Side-chain replacements in an antibody Fv against a DUF6148 protein

The target is a DUF6148 family protein from Arcobacteraceae, possibly a single domain of it: MAAWTLAEAKDFLKIWLDCEKSIAQNQAYEINGKSFTKANAAHIRKQVDFWKTEVERLEESQRTGKPSRRGPVMKRVRFLND

The starting Fv, with each chain numbered sequentially, is: VH: QVQLQQPGTDLVKPGASVKLSCKASGYILNLHFMHWVKQRPGQGLEWIGNIVRLFGYINQNEKFKNKATLTVDKSSSTAYMHLSSLTSEDSAVYYCAIRLHGLLYWGQGTTLTVSS VL: DIVMTQSQKFMSTSVGDRVSVTCKASQNIANDLAWYQQKPGQSPKALIYSASTRASGVPDRFTGSGSGTDFTLTISDVQSEDLTEYFCEQYLSYPYTFGGGTKLEIK

Computed backbone of the complex, before any changes:
């Protein structure tokens, strides 16, 4: 079962996209005291891909009127340092 | 099974500030959005905003941007809402809630009374 | 802001009846609608999400229907504990908004 609404999944996607944009410009990105840089690019891309898939899944569930079968597994959604 | 603990009542004077707490226990994820909702008799339920602990990321209802400030304690499972410049219109029950599967699961609420 | 309207503030019914509580959104919210029950002095209790999916432990007599702008919570075989207040909520977009509530009363 999904733990997130579409609006919440979009918030997470936006956060990781902003992070990716910052590191592409050689800037560090800080979230709640944790710093992300180009060294974290692969992890950041994995987070973007995960949340993009979640947003698409939730949007599909809304278009079809069918509940989503798959919810996020908490261990698949982590920061590098978590 | 998430349990949300809020103080039952708080009595304050007009013009003061108050910091309401919401402690989550049981099932805690860094990625849960903690929501705050105001309920006044006859005014219904108003969503104030939410905050996600891990990111410190806040979404806030424009009606409350100059009234409420949402924070979380990084070292505990406690969220806070600071209300400033209190008036009688701020007298209400304030709930915290966590959204799971499209549903809000609510704390017991804190009844705030603002009177002289 | 998306306005959620529950046009009936009070509805009279009897134990054993079938009653329908309506909720109308000011714009299309797809299926991002939840229903809550609130008894006096208590916090709201989760009933229905995604317009029609019952939360765990909610009796089968509660059913949700509708999509887009017009939504209905139907309670079949009303029980005495069901004679309380019901709210809808849209959670498609911020700010999340609630209907004004519908209180079911004994006829």

Every structure and binding outcome here comes from computation rather than experiment.

The first design changes light Asn31 to His and, modelled with the target, is seemingly a stronger binder. Asn only grazes target Gln62 and Gly65, whereas His rests against target Ser61 and hydrogen-bonds to it. The ring probably offers extra reach while staying polar. His31 enters the baseline, the best design so far.

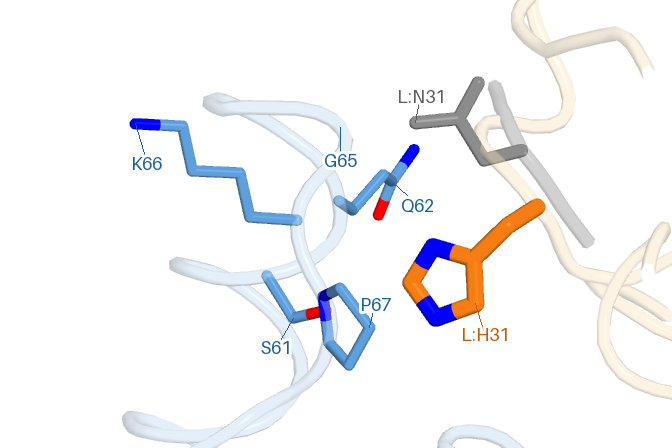
Light Asn31 to His near target Ser61, Gln62 and Gly65, with the old side chain gray, the new one orange and target residues blue. Each close-up shows one of several predicted models, with close polar atoms joined by dashes; a bond that most other predictions lack is treated as absent in the text.

Heavy Tyr57 to Leu looks, in the prediction, like a large step backward. Tyr lies against target Asp11 and Ile15, but with Leu the complex has no reliable placement, so there are no new contacts to read. A flat ring may cover this partly polar surface better than a branched chain. Tyr57 stays.

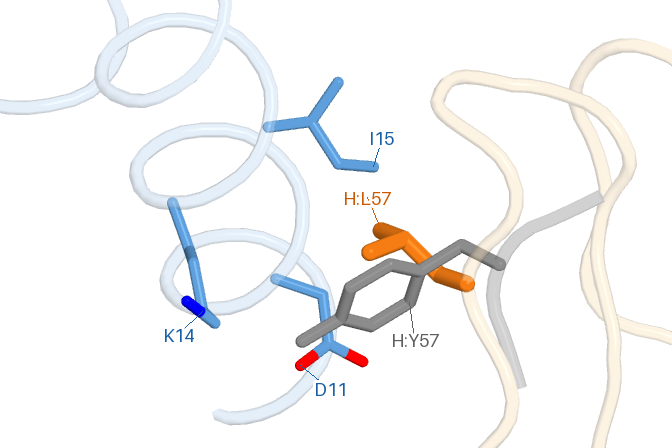
Heavy Tyr57 to Leu, laid onto the earlier pose, near target Asp11, Lys14 and Ile15.

Taken on its own, heavy Phe33 to Trp appears to favor predicted binding greatly. Both rings sit against target Glu8, Asp11 and Phe12. What changes is nearby, where heavy Asn50 and light Tyr96 gain hydrogen bonds to target Glu8. The larger ring may settle that acidic side chain among its partners. Trp33 joins the baseline.

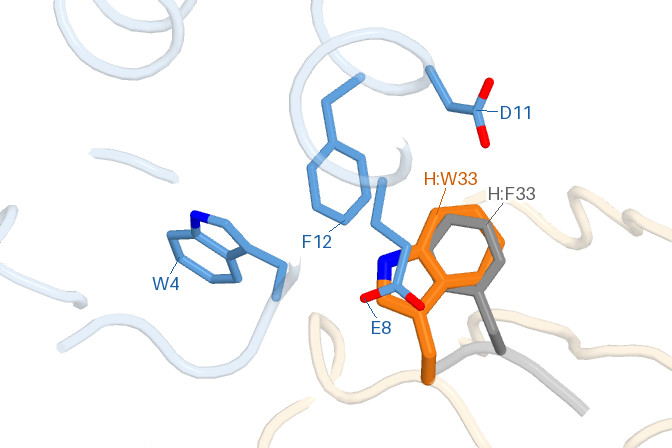
Heavy Phe33 to Trp beside target Trp4, Glu8, Asp11 and Phe12.

With heavy Phe55 to Trp, the Fv is predicted to bind less tightly than the baseline. Either ring meets a hydrophobic patch of target Phe12, Ile15, Trp16, Ile31 and Phe79, so the contacts do not explain the loss. Perhaps Phe already fills the available space, and it is retained.

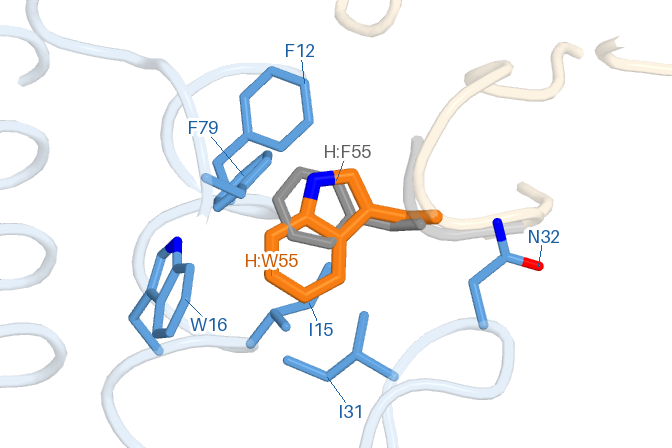
Heavy Phe55 to Trp among target Phe12, Ile15, Trp16, Ile31 and Phe79.

Pairing heavy Tyr57 to Trp with heavy Arg99 to Lys gives what is, in the model, a much weaker binder. The baseline has Tyr57 on target Asp11 and Ile15 and Arg99 on target Thr5, while the variant finds no dependable pose. The Leu result makes position 57 a suspect, but the two effects cannot be separated. Neither replacement is kept.

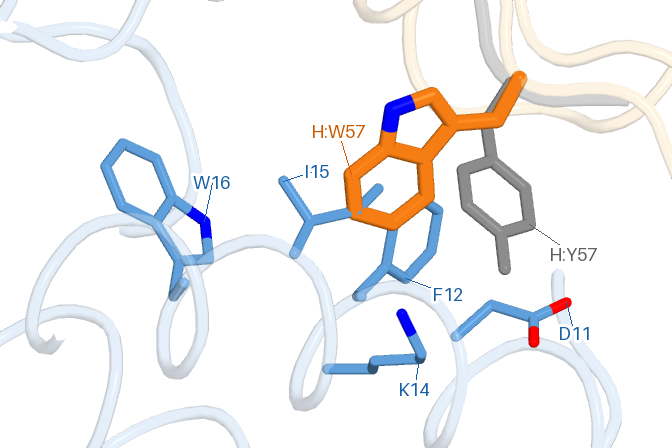
Heavy Tyr57 to Trp, laid onto the earlier pose, near target Asp11, Phe12 and Ile15.

Heavy Asn50 to Tyr with heavy Leu54 to Ile looks like a step backward for predicted binding. Tyr50 leans on target Glu8 and hydrogen-bonds to target Asp11, giving up Asn's bond to Glu8. Ile54 keeps target Phe79 and adds Val77, but loses the backbone hydrogen bond to target Asn32. Heavy Trp33 also trades target Asp11 for Trp4. Either replacement could be responsible, and both are dropped.

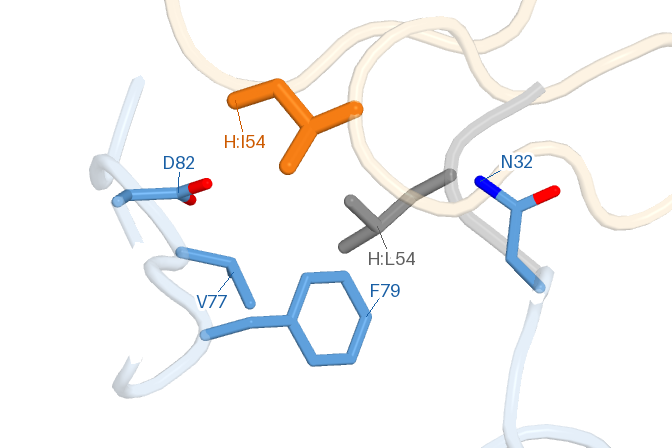
Heavy Leu54 to Ile near target Asn32, Val77 and Phe79.

By itself, heavy Leu54 to Gly appears to disfavor modelled binding heavily. Leu's contact with target Phe79 and its backbone bond to target Asn32 give way to a faint brush with Asn32 and Gly33. Next door, heavy Phe55 loses target Trp16. Gly removes packing surface and probably loosens the loop, so Leu54 remains in the baseline.

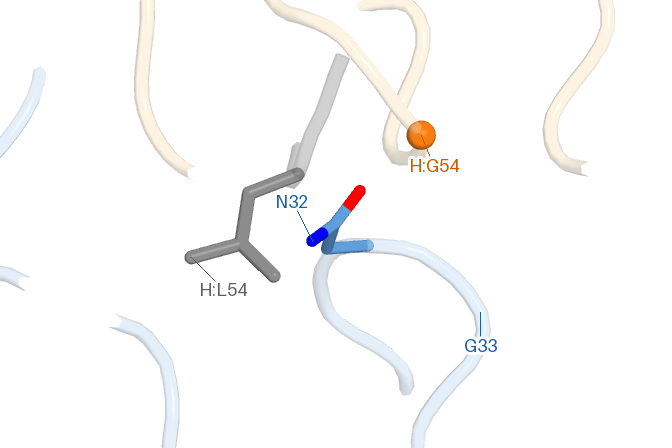
Heavy Leu54 to Gly near target Asn32 and Gly33, with the old binder laid onto the new pose.

The heavy His101 to Gly variant is predicted to bind about as tightly as the baseline. His rests on target Met1, while Gly makes a backbone-to-backbone hydrogen bond with target Ala2. One modest contact seems to substitute for another at the target's N-terminus. His101 stays.

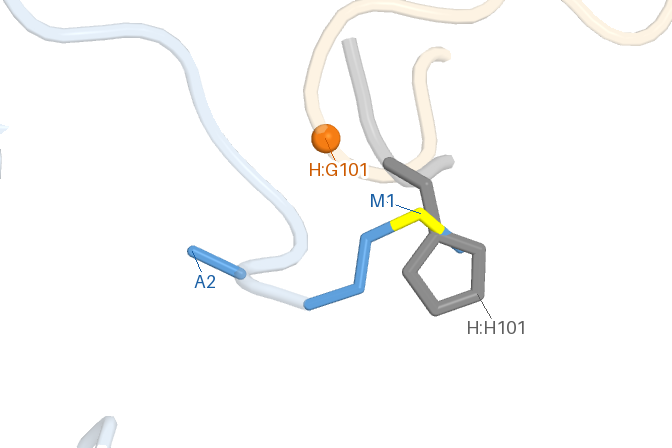
Heavy His101 to Gly beside target Met1 and Ala2.

Light Ser50 to Ala, modelled in the complex, is seemingly no different as a binder. Both residues scarcely reach target Gly65, which suggests the hydroxyl does little here. Light Thr53 picks up target Pro67 without evident benefit, and the baseline is unchanged.

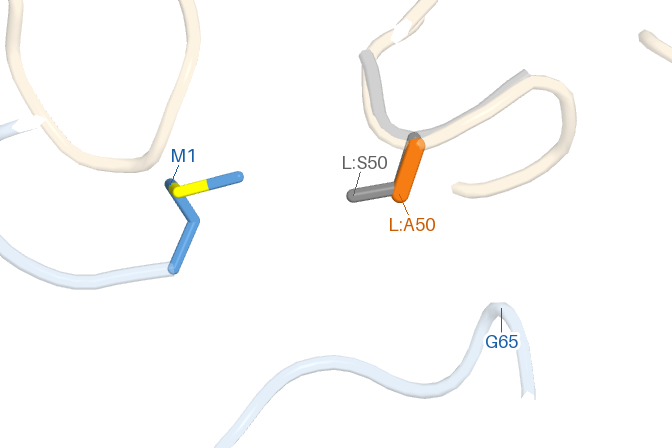
Light Ser50 to Ala near target Met1 and Gly65.

Light Tyr94 to Ile looks like a major setback in the prediction. Tyr spans target Ala7, Glu8 and Asp11 and hydrogen-bonds to Asp11. With Ile, the model cannot settle on a convincing pose. Ile has neither the broad ring nor the hydroxyl, and both plausibly matter on this acidic helix face. Tyr94 is retained.

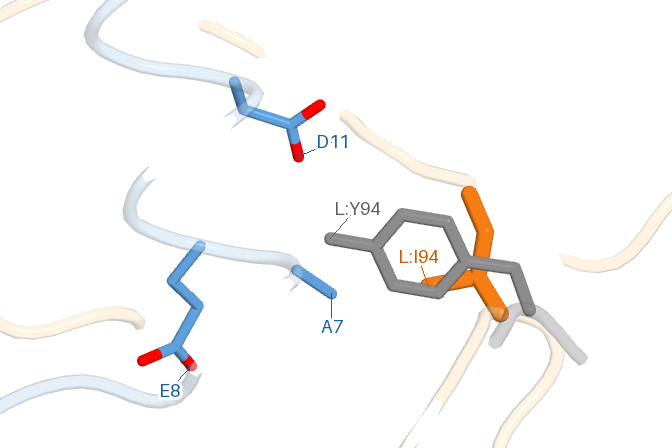
Light Tyr94 to Ile near target Ala7, Glu8 and Asp11.

Taken alone, heavy Arg99 to Ile appears neutral for computed binding. Arg touches target Thr5, while Ile turns to target Met1 and Ala3. Light Tyr96 gains packing against Thr5, and heavy His101 loses Met1. These exchanges seem to balance, suggesting that the positive charge is dispensable, though the baseline keeps Arg99.

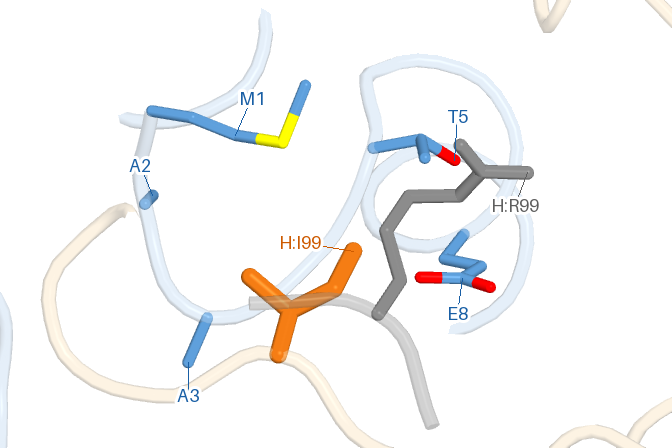
Heavy Arg99 to Ile near target Met1, Ala3 and Thr5.

With heavy Trp33 to Glu, the Fv is expected to bind far less tightly than the baseline. It adopts a different pose, in which Glu33 touches target Ile15 in place of Glu8, Asp11 and Phe12. Losing the ring and bringing a negative charge toward acidic residues probably both hurt. Trp33 stays.

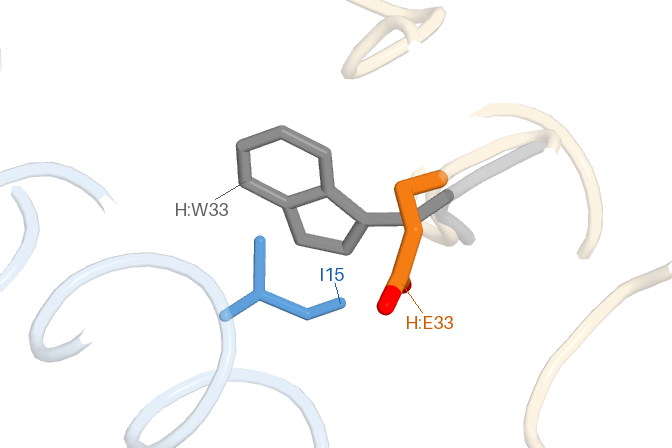
Heavy Trp33 to Glu near target Ile15, with the old binder laid onto the new pose.

The light Leu92 to Pro variant, as modelled, is seemingly an equivalent binder. Each residue only skims target Ala7 and Gln62, so there is probably little to lose. Light His31 gains a hydrogen bond to the backbone of target Arg63 without changing the outcome, and Pro is not adopted.

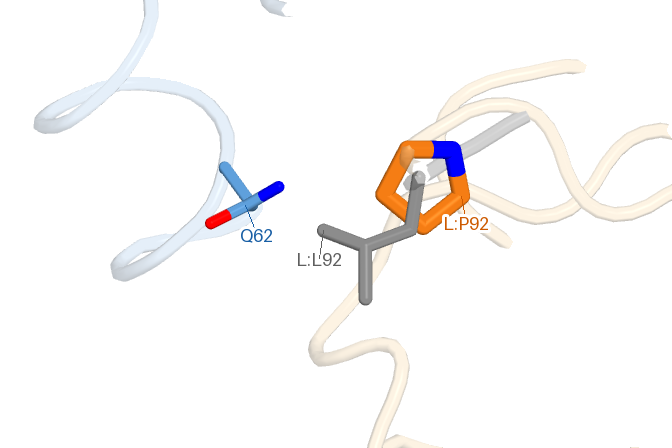
Light Leu92 to Pro near target Gln62.

Heavy Arg53 to Gln with light Tyr94 to Asp looks like a step backward in the model. Arg53 hardly reaches target Asn32, and Gln makes no lasting contact. Asp94 puts a negative charge beside target Asp11, where Tyr made a hydrogen bond. The pose shifts, and heavy Asn50 loses its bond to target Glu8. Repulsion is a plausible cause, although it is not isolated. Both replacements are set aside.

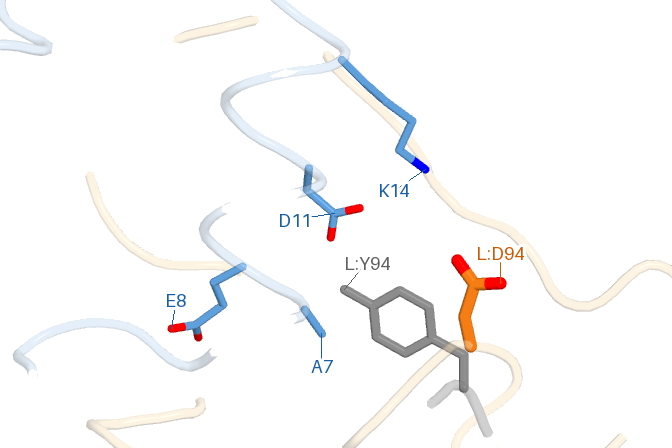
Light Tyr94 to Asp near target Ala7, Glu8, Asp11 and Lys14.

On its own, heavy Phe55 to Lys appears to disfavor predicted binding. Lys keeps target Ile15, reaches Tyr29 and hydrogen-bonds to the backbone of Glu30, but abandons target Phe12, Trp16, Ile31 and Phe79. Heavy Leu54 takes over Phe12 and Ile31 while losing its bond to target Asn32. A thin, charged chain seems a poor substitute for a ring on this patch, and Phe55 stays.

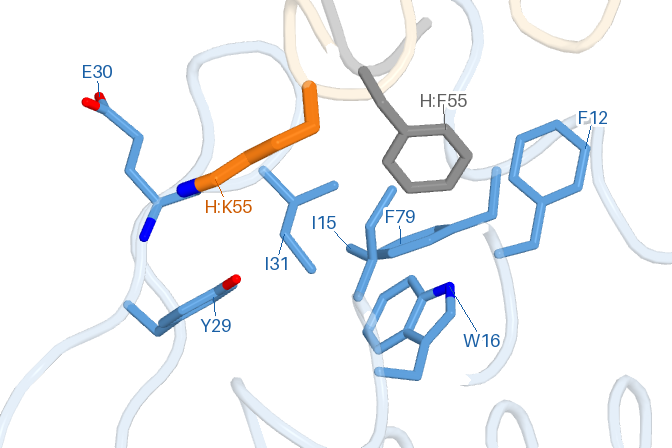
Heavy Phe55 to Lys near target Phe12, Ile15, Trp16, Tyr29 and Glu30.

Combining heavy Leu54 to Ile with light Tyr94 to Asp gives an Fv predicted to bind less tightly than the baseline. Ile54 loses target Phe79 and the backbone bond, only brushing target Ile31 and Asn32. Asp94 again sits close to target Asp11, and the shifted pose takes heavy Leu31 off target Trp4 and Trp51. The recurring shift points toward Asp94, but neither replacement is tested alone and neither is kept.

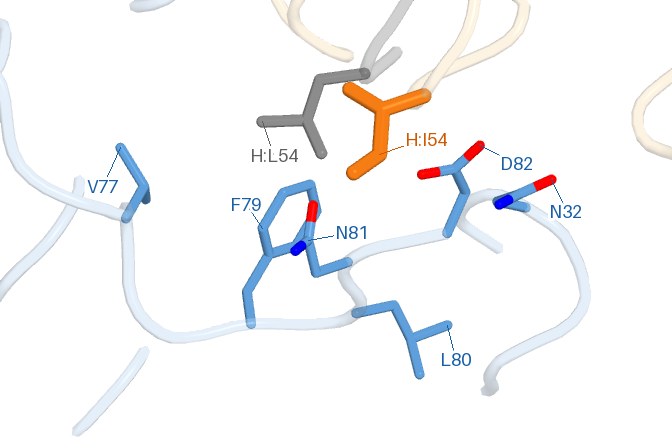
Heavy Leu54 to Ile near target Asn32, Val77 and Phe79.

Heavy Leu54 to Tyr with light Asp32 to Gln, modelled with the target, is seemingly a stronger binder. Tyr54 lies against target Ile31 and Asn32, giving up Phe79 and the backbone bond, so that bond is apparently not essential. Gln32 stays against target Gln62 but loses Asp's hydrogen bond. The broader ring or the removal of a charge might help, though the contacts do not show which. Both replacements enter the baseline.

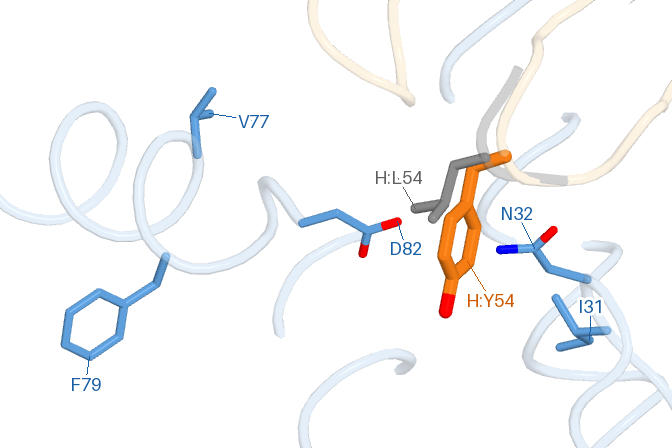
Heavy Leu54 to Tyr near target Ile31, Asn32 and Phe79.

This is the best design overall, carrying heavy Trp33 and Tyr54 and light His31 and Gln32. It is predicted to bind far better than the starting Fv, with a confidently modelled interface: VH: QVQLQQPGTDLVKPGASVKLSCKASGYILNLHWMHWVKQRPGQGLEWIGNIVRYFGYINQNEKFKNKATLTVDKSSSTAYMHLSSLTSEDSAVYYCAIRLHGLLYWGQGTTLTVSS VL: DIVMTQSQKFMSTSVGDRVSVTCKASQNIAHQLAWYQQKPGQSPKALIYSASTRASGVPDRFTGSGSGTDFTLTISDVQSEDLTEYFCEQYLSYPYTFGGGTKLEIK

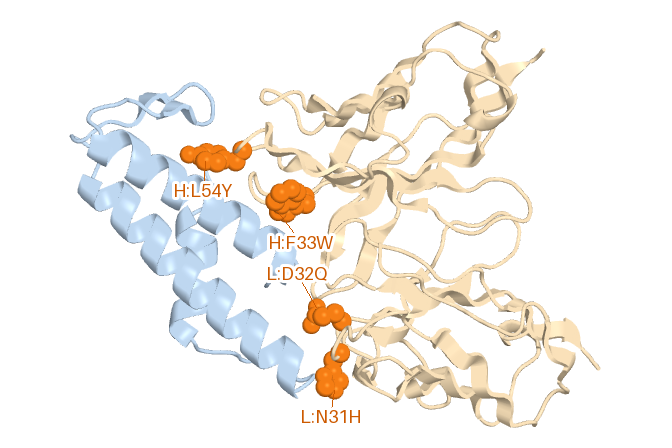
The final complex, target pale blue and binder pale orange, with side chains that differ from the start as orange spheres.

The predictions favor aromatic rings and neutral hydrogen-bond donors along the target helix bearing Glu8, Asp11, Phe12 and Ile15. Heavy 33 does best as Trp, heavy 57 as Tyr and light 94 as Tyr. Heavy Asn50 and light Tyr96 bond to target Glu8, while heavy Asn59 and light Tyr94 bond to target Asp11. The hydrophobic patch around target Phe12, Trp16 and Ile31 prefers Phe at heavy 55, with a substantial neighbor such as Leu or Tyr at heavy 54.

Toward the edge, the models favor His at light 31, which in the final complex bonds to the backbone of target Gln62 and Gly65. Gln at light 32 is supported only together with heavy Tyr54. Heavy 99 and 101 and light 50 and 92 each tolerate a replacement without gain.

The predictions argue against acidic side chains facing target Glu8 and Asp11, aliphatic substitutes for heavy Tyr57 or light Tyr94, Gly at heavy 54, and extra bulk or positive charge at heavy 55.